Nanobody substitutions against a DUF47 family protein

The target is a DUF47 family protein from Ignisphaera aggregans: MNRTNIVQMLEDTVYKHSRYVERCKIALKRVSQGKKLDKLNEGLSNLAKLSKRLEEILRFISDSLSSKNLSIEEIESIATITFYIYEVSVEEERVIWLKYAKEFSNEQQIEDVNAHLMRLEHLKNVAKEVLDNVEKCSTFLFR

The starting nanobody, numbered sequentially along its chain: EVQLVESGGGLVQAGGSLRLSCVASGITSNLDSIAWYRQPPGNERDWVATILRNLEFYADSVKGRFTVSRDNAKNTLYLQMNSLEPEDTATYYCWDFLRKIWGQGTLVTVSS

In silico complex, binder last:
Amino acid sequence: MNRTNIVQMLEDTVYKHSRYVERCKIALKRVSQGKKLDKLNEGLSNLAKLSKRLEEILRFISDSLSSKNLSIEEIESIATITFYIYEVSVEEERVIWLKYAKEFSNEQQIEDVNAHLMRLEHLKNVAKEVLDNVEKCSTFLFR
Amino acid sequence: EVQLVESGGGLVQAGGSLRLSCVASGITSNLDSIAWYRQPPGNERDWVATILRNLEFYADSVKGRFTVSRDNAKNTLYLQMNSLEPEDTATYYCWDFLRKIWGQGTLVTVSS
Repeated sequence: MNRTNIVQMLEDTVYKHSRYVERCKIALKRVSQGKKLDKLNEGLSNLAKLSKRLEEILRFISDSLSSKNLSIEEIESIATITFYIYEVSVEEERVIWLKYAKEFSNEQQIEDVNAHLMRLEHLKNVAKEVLDNVEKCSTFLFR
Repeated sequence: EVQLVESGGGLVQAGGSLRLSCVASGITSNLDSIAWYRQPPGNERDWVATILRNLEFYADSVKGRFTVSRDNAKNTLYLQMNSLEPEDTATYYCWDFLRKIWGQGTLVTVSS
């Protein structure tokens, strides 16, 4: 996998995730106004697929950092996008799942939400790992 | 080596505008590892905005009101803040998360 493809893949996936965050916010407002759940469920399904995809890409990046010769530009791009995922994307999706849980109170739906929150913790941990590895790379490269 | 210097803060009435600058010295690449943060009085630092090559990202509280941009020739990031509200009162910082360097901050006070 060349450096342009991996950075572009991560960037595109983060962008799509942010779009579904906004769609889910709109759909949650409509549900709280008594409208049907169909668009919310579709939005949540896609949001979860995208955050799982982010984790997959970040795991690949983490494995590749020690075995690939990445340019300074590529390292900076990875760090920027991963920082956004770590600091913003995870939290935005967490809030959506918590608001979704507020609209429903049955035990099965709460368990499903908890599973998604656990998945987001895994994503956050992988993002942290990438940021730590990028810091190690930048220390060696910039000293 | 790398230094970040924020400027452009001041006192402004609610509804007003300010443009903040973050001048980065010692960086020879694009400004892709620098984000804007703010620290309201007595609170933690909060993320505000990030510019990444093809994308701009904003905290919900500032979307539609703030615009981030950069001028690579001047090694400067900008934060255009419009429709300011009293809750925007904070010290605003640049953060280079790759090099773990904060700027000194610039104070923005929004009066009601």

Every structure and every effect on binding described here comes from computation, not from experiment.

1. Q: Are Phe97Leu and Arg99Tyr, in the binder's CDR3, predicted to harm or help the complex? A: To harm it, so the starting design stays. There, Phe97 rests against target Ala79, Thr80 and Phe83, and Arg99 forms a salt bridge with target Glu76. The mutant cannot be placed reliably, so its contacts are unknown. Losing a positive charge beside an acidic residue may contribute.

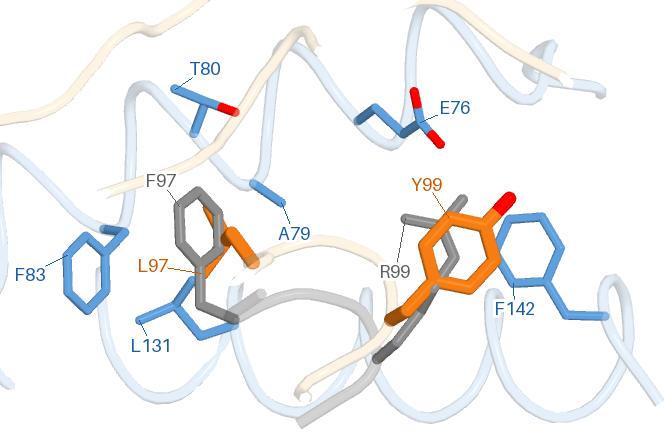
Phe97Leu and Arg99Tyr are laid onto the earlier pose, with old side chains gray, new ones orange, and target residues, including Glu76 and Phe83, blue. The close-ups each come from a single predicted structure, whose polar contacts are dashed; only those that persist from model to model count as bonds in the text.

2. Q: In brief, what is the expected effect of Asp32Asn in CDR1 with Asn54Arg, Leu55Ser and Phe57Ile in CDR2? A: Binding is expected to stay about the same, and the mutant is set aside. Asn32 gains contact with target Glu76, while Arg54 and Ser55 hydrogen-bond to target Glu11. However, the smaller Ile57 loses target Val14, and framework Tyr37 loses target Phe83 and Glu87. Gains and losses may cancel.

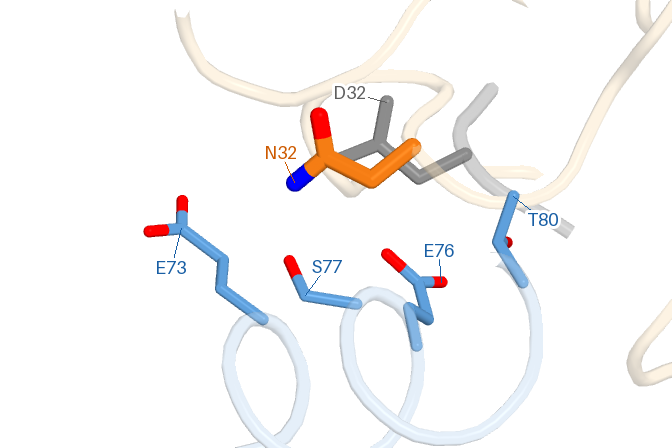
Asp32Asn is shown with target Glu73, Glu76, Ser77 and Thr80.

3. Q: With Leu55Phe in CDR2, is predicted binding tightened or loosened? A: Tightened, and this becomes the best design so far. Both side chains lie against target Glu11 and Tyr15. Elsewhere, binder Asp32 and Ser33 gain hydrogen bonds to target Ser77 and Thr80, respectively, while binder Tyr37 loses a hydrogen bond and Arg53 a salt bridge. These mixed changes do not clearly explain the gain.

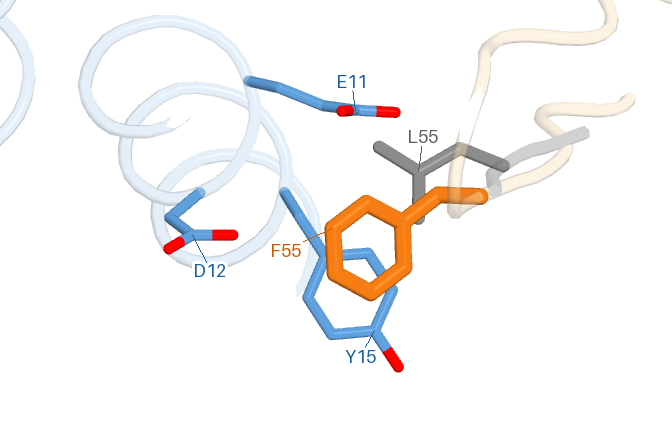
Leu55Phe is shown with target Glu11, Asp12 and Tyr15.

4. Q: Would a mutant with Ser33His, Ile34Gln, Leu52Ser and Phe97Ile, spanning all three CDRs, be predicted to bind better or worse than the best design so far? A: Far worse, and it is dropped. Previously, Ser33 has a backbone hydrogen bond with target Thr80, which Ile34 only grazes. Leu52 contacts target Glu11, Thr80 and Ile81, and Phe97 covers target Thr80 and Phe83. No dependable pose emerges for the mutant, perhaps because a small, polar serine cannot replace leucine's packing while its neighbours also change.

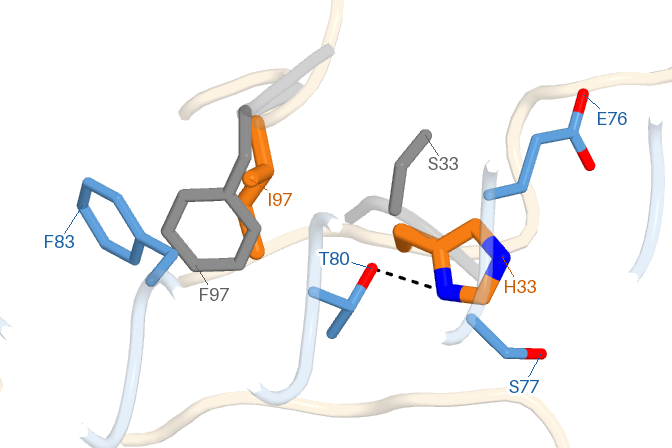
Phe97Ile and Ser33His appear with target Glu76, Ser77, Thr80 and Phe83.

5. Q: Should we expect Asn54Arg in CDR2 and Lys100Arg in CDR3 to leave binding intact, or change it? A: The prediction is a change for the better, and both are carried forward. Asn54 hydrogen-bonds to target Gln8 and Glu11, whereas Arg54 forms salt bridges with target Glu11 and Asp12. Arg100 keeps lysine's salt bridge to target Glu135 and adds packing there. Arginine's broad, charged tip plausibly suits both acidic sites, though neither substitution is tested alone.

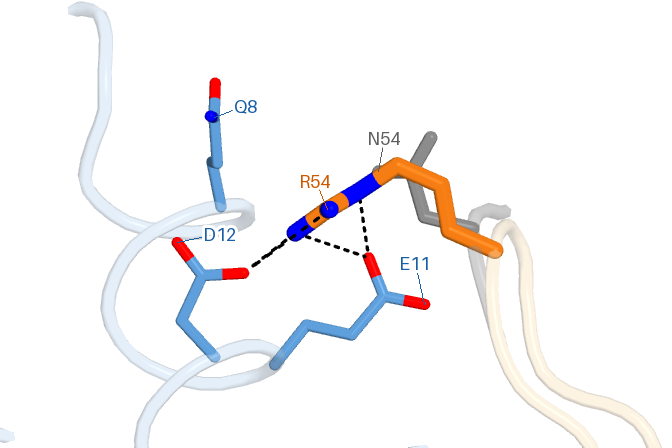
Asn54Arg is shown with target Gln8, Glu11 and Asp12.

6. Q: Do Ser29Tyr, Arg54Leu, Phe55Tyr and Arg100Ile undermine what the best design so far does well? A: Yes, predicted binding weakens, and none is kept. In CDR1, Tyr29 lies against target Glu76 and Phe142, where serine makes little contact, and in CDR2, Tyr55 adds a hydrogen bond to target Asp12. But the uncharged Leu54 and Ile100 give up the salt bridges to target Glu11, Asp12 and Glu135, which probably outweighs those additions.

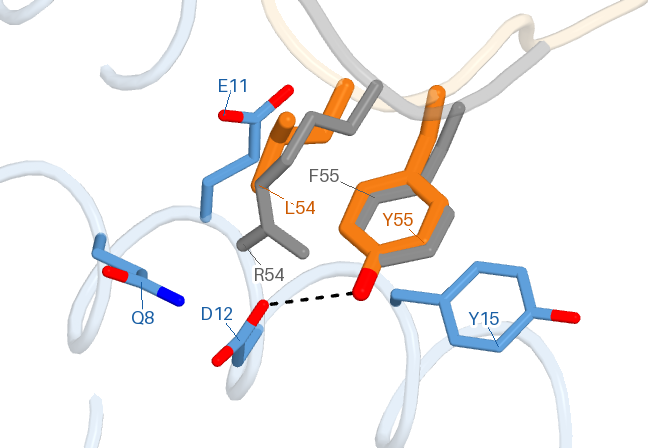
Phe55Tyr and Arg54Leu appear with target Gln8, Glu11, Asp12 and Tyr15.

7. Q: Are Arg53Ser in CDR2 and Arg99Lys in CDR3 harmful or helpful to the modelled complex? A: Harmful, so both are discarded. Ser53 adds a hydrogen bond to target Glu11 but loses arginine's contact with target Val7. Arg99 rests on target Phe142 in the best design so far, whereas Lys99 only skims that area. Charge alone may be insufficient at position 99, although the two effects cannot be separated.

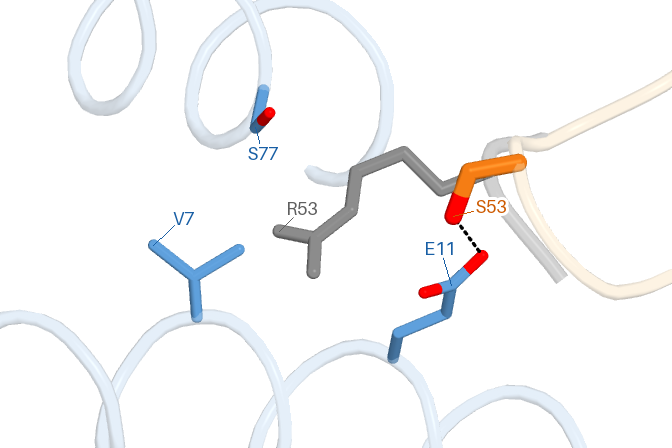
Arg53Ser is shown with target Val7, Glu11 and Ser77.

8. Q: What effect on binding is expected from Arg54Ser, Phe55Gly and Phe57Ile in CDR2 with Phe97Asn in CDR3? A: A large predicted loss, and the mutant is rejected. Ser54 hydrogen-bonds to target Asp12 but forms neither salt bridge. Gly55 has no side chain to lay against target Tyr15, and Ile57 loses target Ser18. Asn97 trades contact with target Thr80 for a hydrogen bond to the backbone of target Ala79. Stripping both charge and packing from CDR2 is a likely cause.

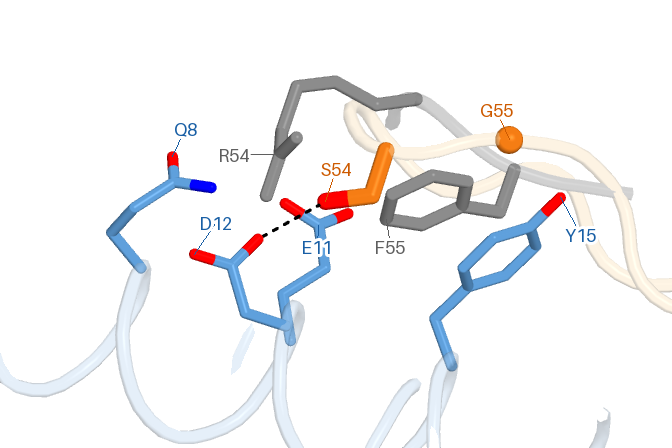
Arg54Ser and Phe55Gly appear with target Gln8, Glu11, Asp12 and Tyr15.

9. Q: With Asp32Glu, Arg53Pro, Phe57Leu and Phe97Ala, does modelled binding tighten or loosen? A: It tightens greatly, and all four enter the best design so far. In CDR1, Glu32 keeps the backbone hydrogen bond with target Thr80 and adds target Glu73, Glu76 and Ser77 as partners. In CDR2, Pro53 sits against target Glu11 and leaves Val7, while Leu57 retains target Tyr15 and Tyr84. In CDR3, Ala97 meets target Ala79 instead of Thr80, keeping Phe83. Framework Tyr37 regains its hydrogen bond to target Glu87. Glutamate's reach and three smaller side chains may together let the loops settle better.

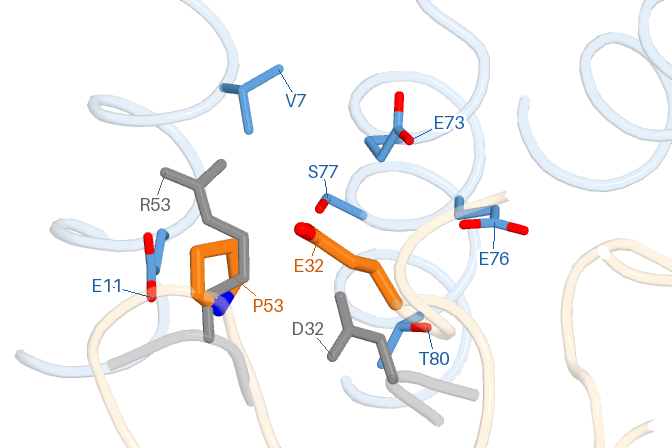
Asp32Glu and Arg53Pro appear with target Glu11, Glu73, Glu76, Ser77 and Thr80.

10. Q: Would Leu57Phe in CDR2 with Arg99Glu in CDR3 give better or worse predicted binding? A: Much worse, so neither stays. Phe57 adds target Val14 and Ser18 to leucine's contacts. Glu99, however, loses the salt bridge to target Glu76, and binder Ser29 and Glu32 lose their packing against target Glu73. Reversing a charge near this acidic patch seems the likelier cause.

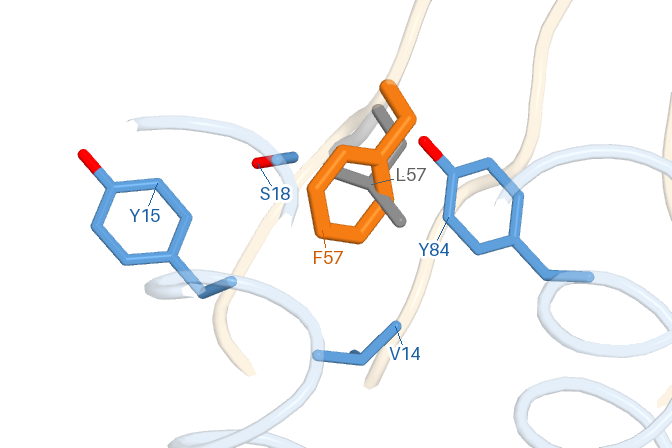
Leu57Phe is shown with target Val14, Tyr15, Ser18 and Tyr84.

11. Q: Should Phe55Thr in CDR2 be expected to preserve binding or alter it? A: Predicted binding is preserved, and Phe55 remains. Threonine keeps the backbone hydrogen bond with target Glu11 and the packing against target Glu11 and Tyr15, although binder Leu57 loses touch with that tyrosine. An aromatic ring at position 55 therefore appears dispensable in this setting.

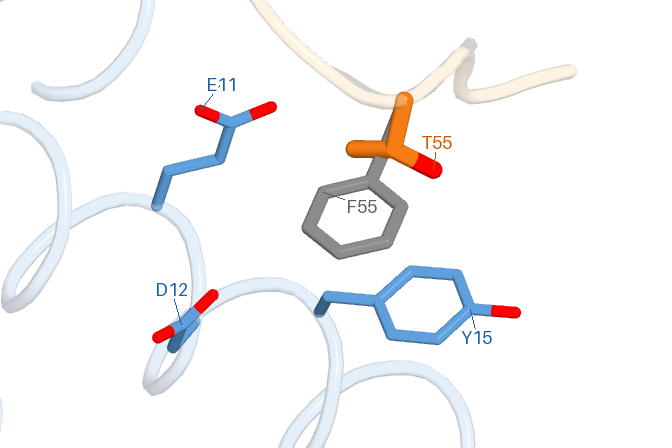
Phe55Thr is shown with target Glu11, Asp12 and Tyr15.

12. Q: Do Asn30Ala in CDR1 and Leu52Tyr in CDR2 undermine the best design so far? A: Yes, computed binding falls sharply, and both are dropped. Ala30 loses most of asparagine's contact with target Glu73. Tyr52 keeps target Ile81 but exchanges Glu11 for Thr80, and binder Pro53 and Arg54 each lose an interaction with target Glu11. The hydroxyl-bearing ring may unsettle CDR2, but the CDR1 loss could matter too.

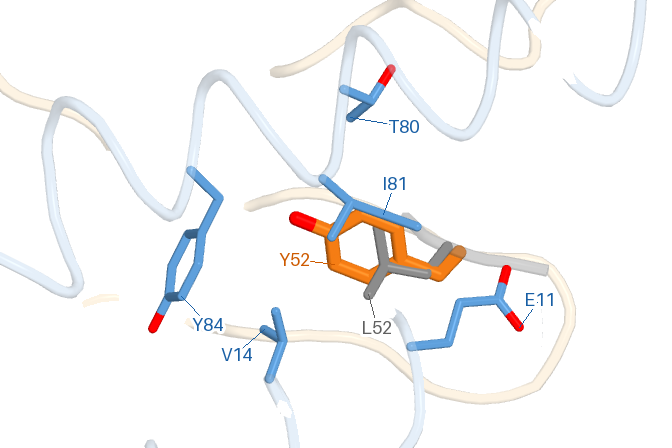
Leu52Tyr is shown with target Glu11, Val14, Thr80, Ile81 and Tyr84.

13. Q: Is Ile34Met in CDR1 predicted to be harmful or helpful? A: Neither; it is roughly neutral and is not adopted. Isoleucine and methionine both merely brush target Thr80, so exchanging these hydrophobic side chains probably changes little that the target encounters.

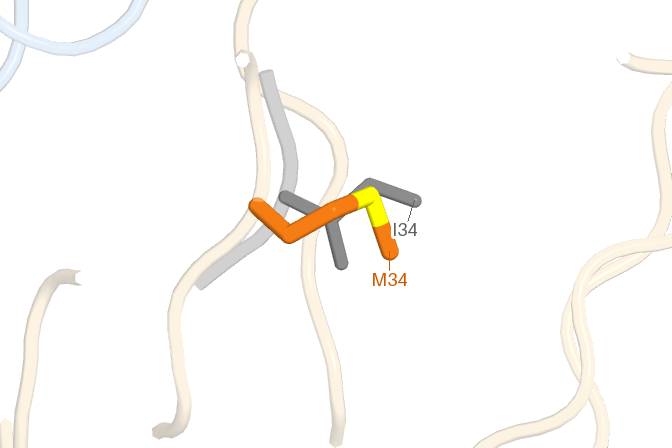
Ile34Met is shown with no target residue near enough to draw.

14. Q: In short, how are Leu52Phe and Leu57Phe, both in CDR2, expected to affect binding? A: Little effect is expected, and both leucines stay. Phe52 adds target Val14, Thr80 and Tyr84 to its contacts, and Phe57 adds target Ser18. Meanwhile, binder Glu32 and Ser33 lose their backbone hydrogen bonds with target Thr80, which may offset the extra packing.

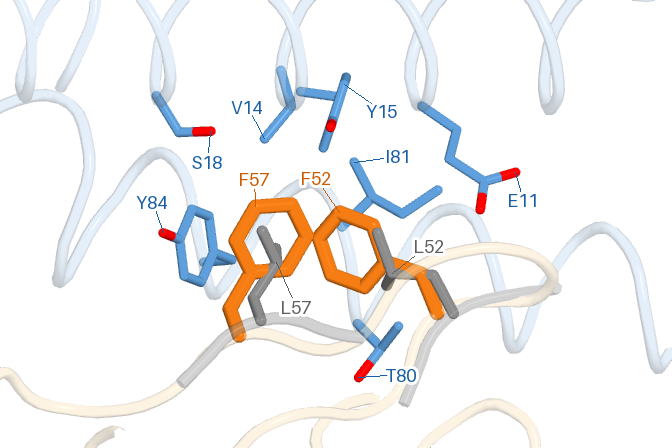
Leu52Phe and Leu57Phe appear with target Val14, Tyr15, Ser18, Thr80, Ile81 and Tyr84.

15. Q: With Thr28Gly and Ile34Met in CDR1, is predicted binding tighter or looser? A: Seemingly neither, so the design is unchanged. Neither position engages the target firmly, before or after. Binder Ser29 loses its contacts with target Ile72, Glu73 and Glu76, but binder Asn30 gains a hydrogen bond to that last glutamate, perhaps compensating.

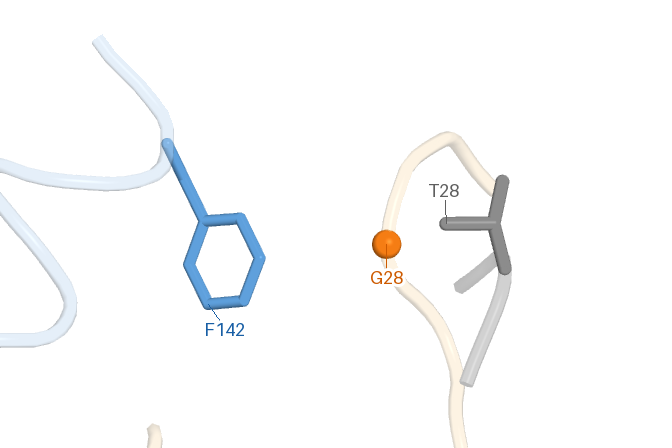
Thr28Gly is shown with target Phe142.

16. Q: Does Leu31Lys in CDR1 undercut the best design so far? A: No, it keeps pace in predicted binding, though it is not retained. Leucine only grazes target Glu76, and lysine forms no salt bridge with target Glu73 or Glu76. Binder Ser29 again loses its contacts. Simply placing a positive charge near acidic residues appears insufficient.

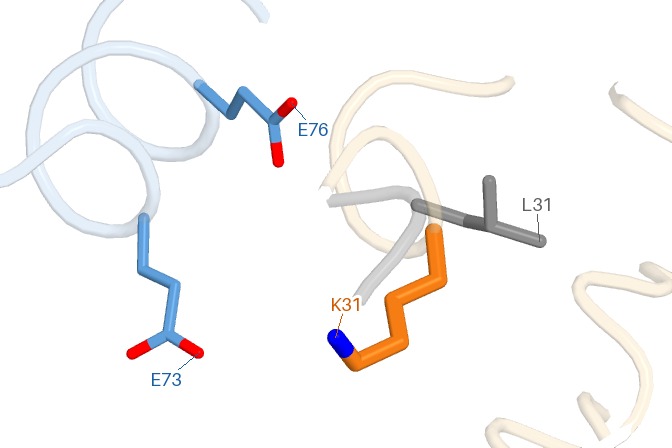
Leu31Lys is shown with target Glu73 and Glu76.

The best design overall is mutant 9, predicted to bind far better than the start, with a confidently modelled interface. It carries Asp32Glu, Arg53Pro, Asn54Arg, Leu55Phe, Phe57Leu, Phe97Ala and Lys100Arg.

Its sequence is: EVQLVESGGGLVQAGGSLRLSCVASGITSNLESIAWYRQPPGNERDWVATILPRFELYADSVKGRFTVSRDNAKNTLYLQMNSLEPEDTATYYCWDALRRIWGQGTLVTVSS

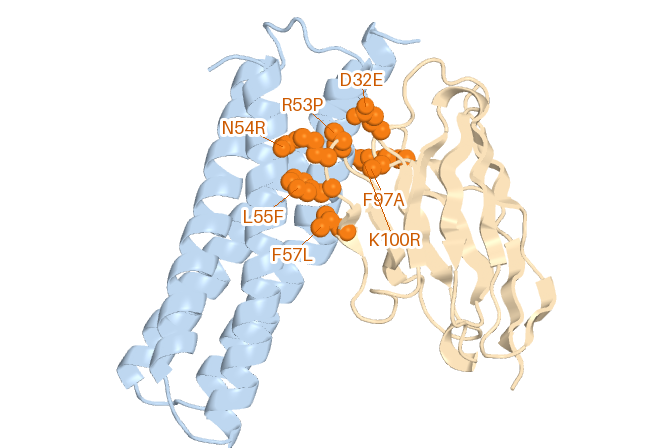
The final complex shows the target in pale blue and the binder in pale orange, with substituted side chains as orange spheres.

Against this helical surface, the predictions favor arginines that reach acidic partners: binder position 54 with target Glu11 and Asp12, position 99 with target Glu76, and position 100 with target Asp132 and Glu135. They also favor a CDR1 that hydrogen-bonds along target Glu76, Ser77 and Thr80, as it does with Glu32 and Ser33.

Between the charged sites, the favored packing is mostly nonpolar. Binder Leu52 meets target Ile81, Leu57 and framework Trp47 meet target Tyr84, Trp95 and Ala97 meet target Phe83, and Leu98 meets target Ile75 and Val134. Binder position 55 accepts phenylalanine or threonine against target Tyr15. The binder's Glu32, Pro53, Leu57 and Ala97 are supported only as a set.

The predictions argue against replacing the three arginines, reversing the charge at position 99, stripping CDR2 down to serine and glycine, or putting serine or tyrosine at position 52, although each warning rests on combined substitutions. Extra aromatic bulk at positions 52 and 57 together, and the substitutions tried at peripheral positions 28, 31 and 34, bring no predicted gain.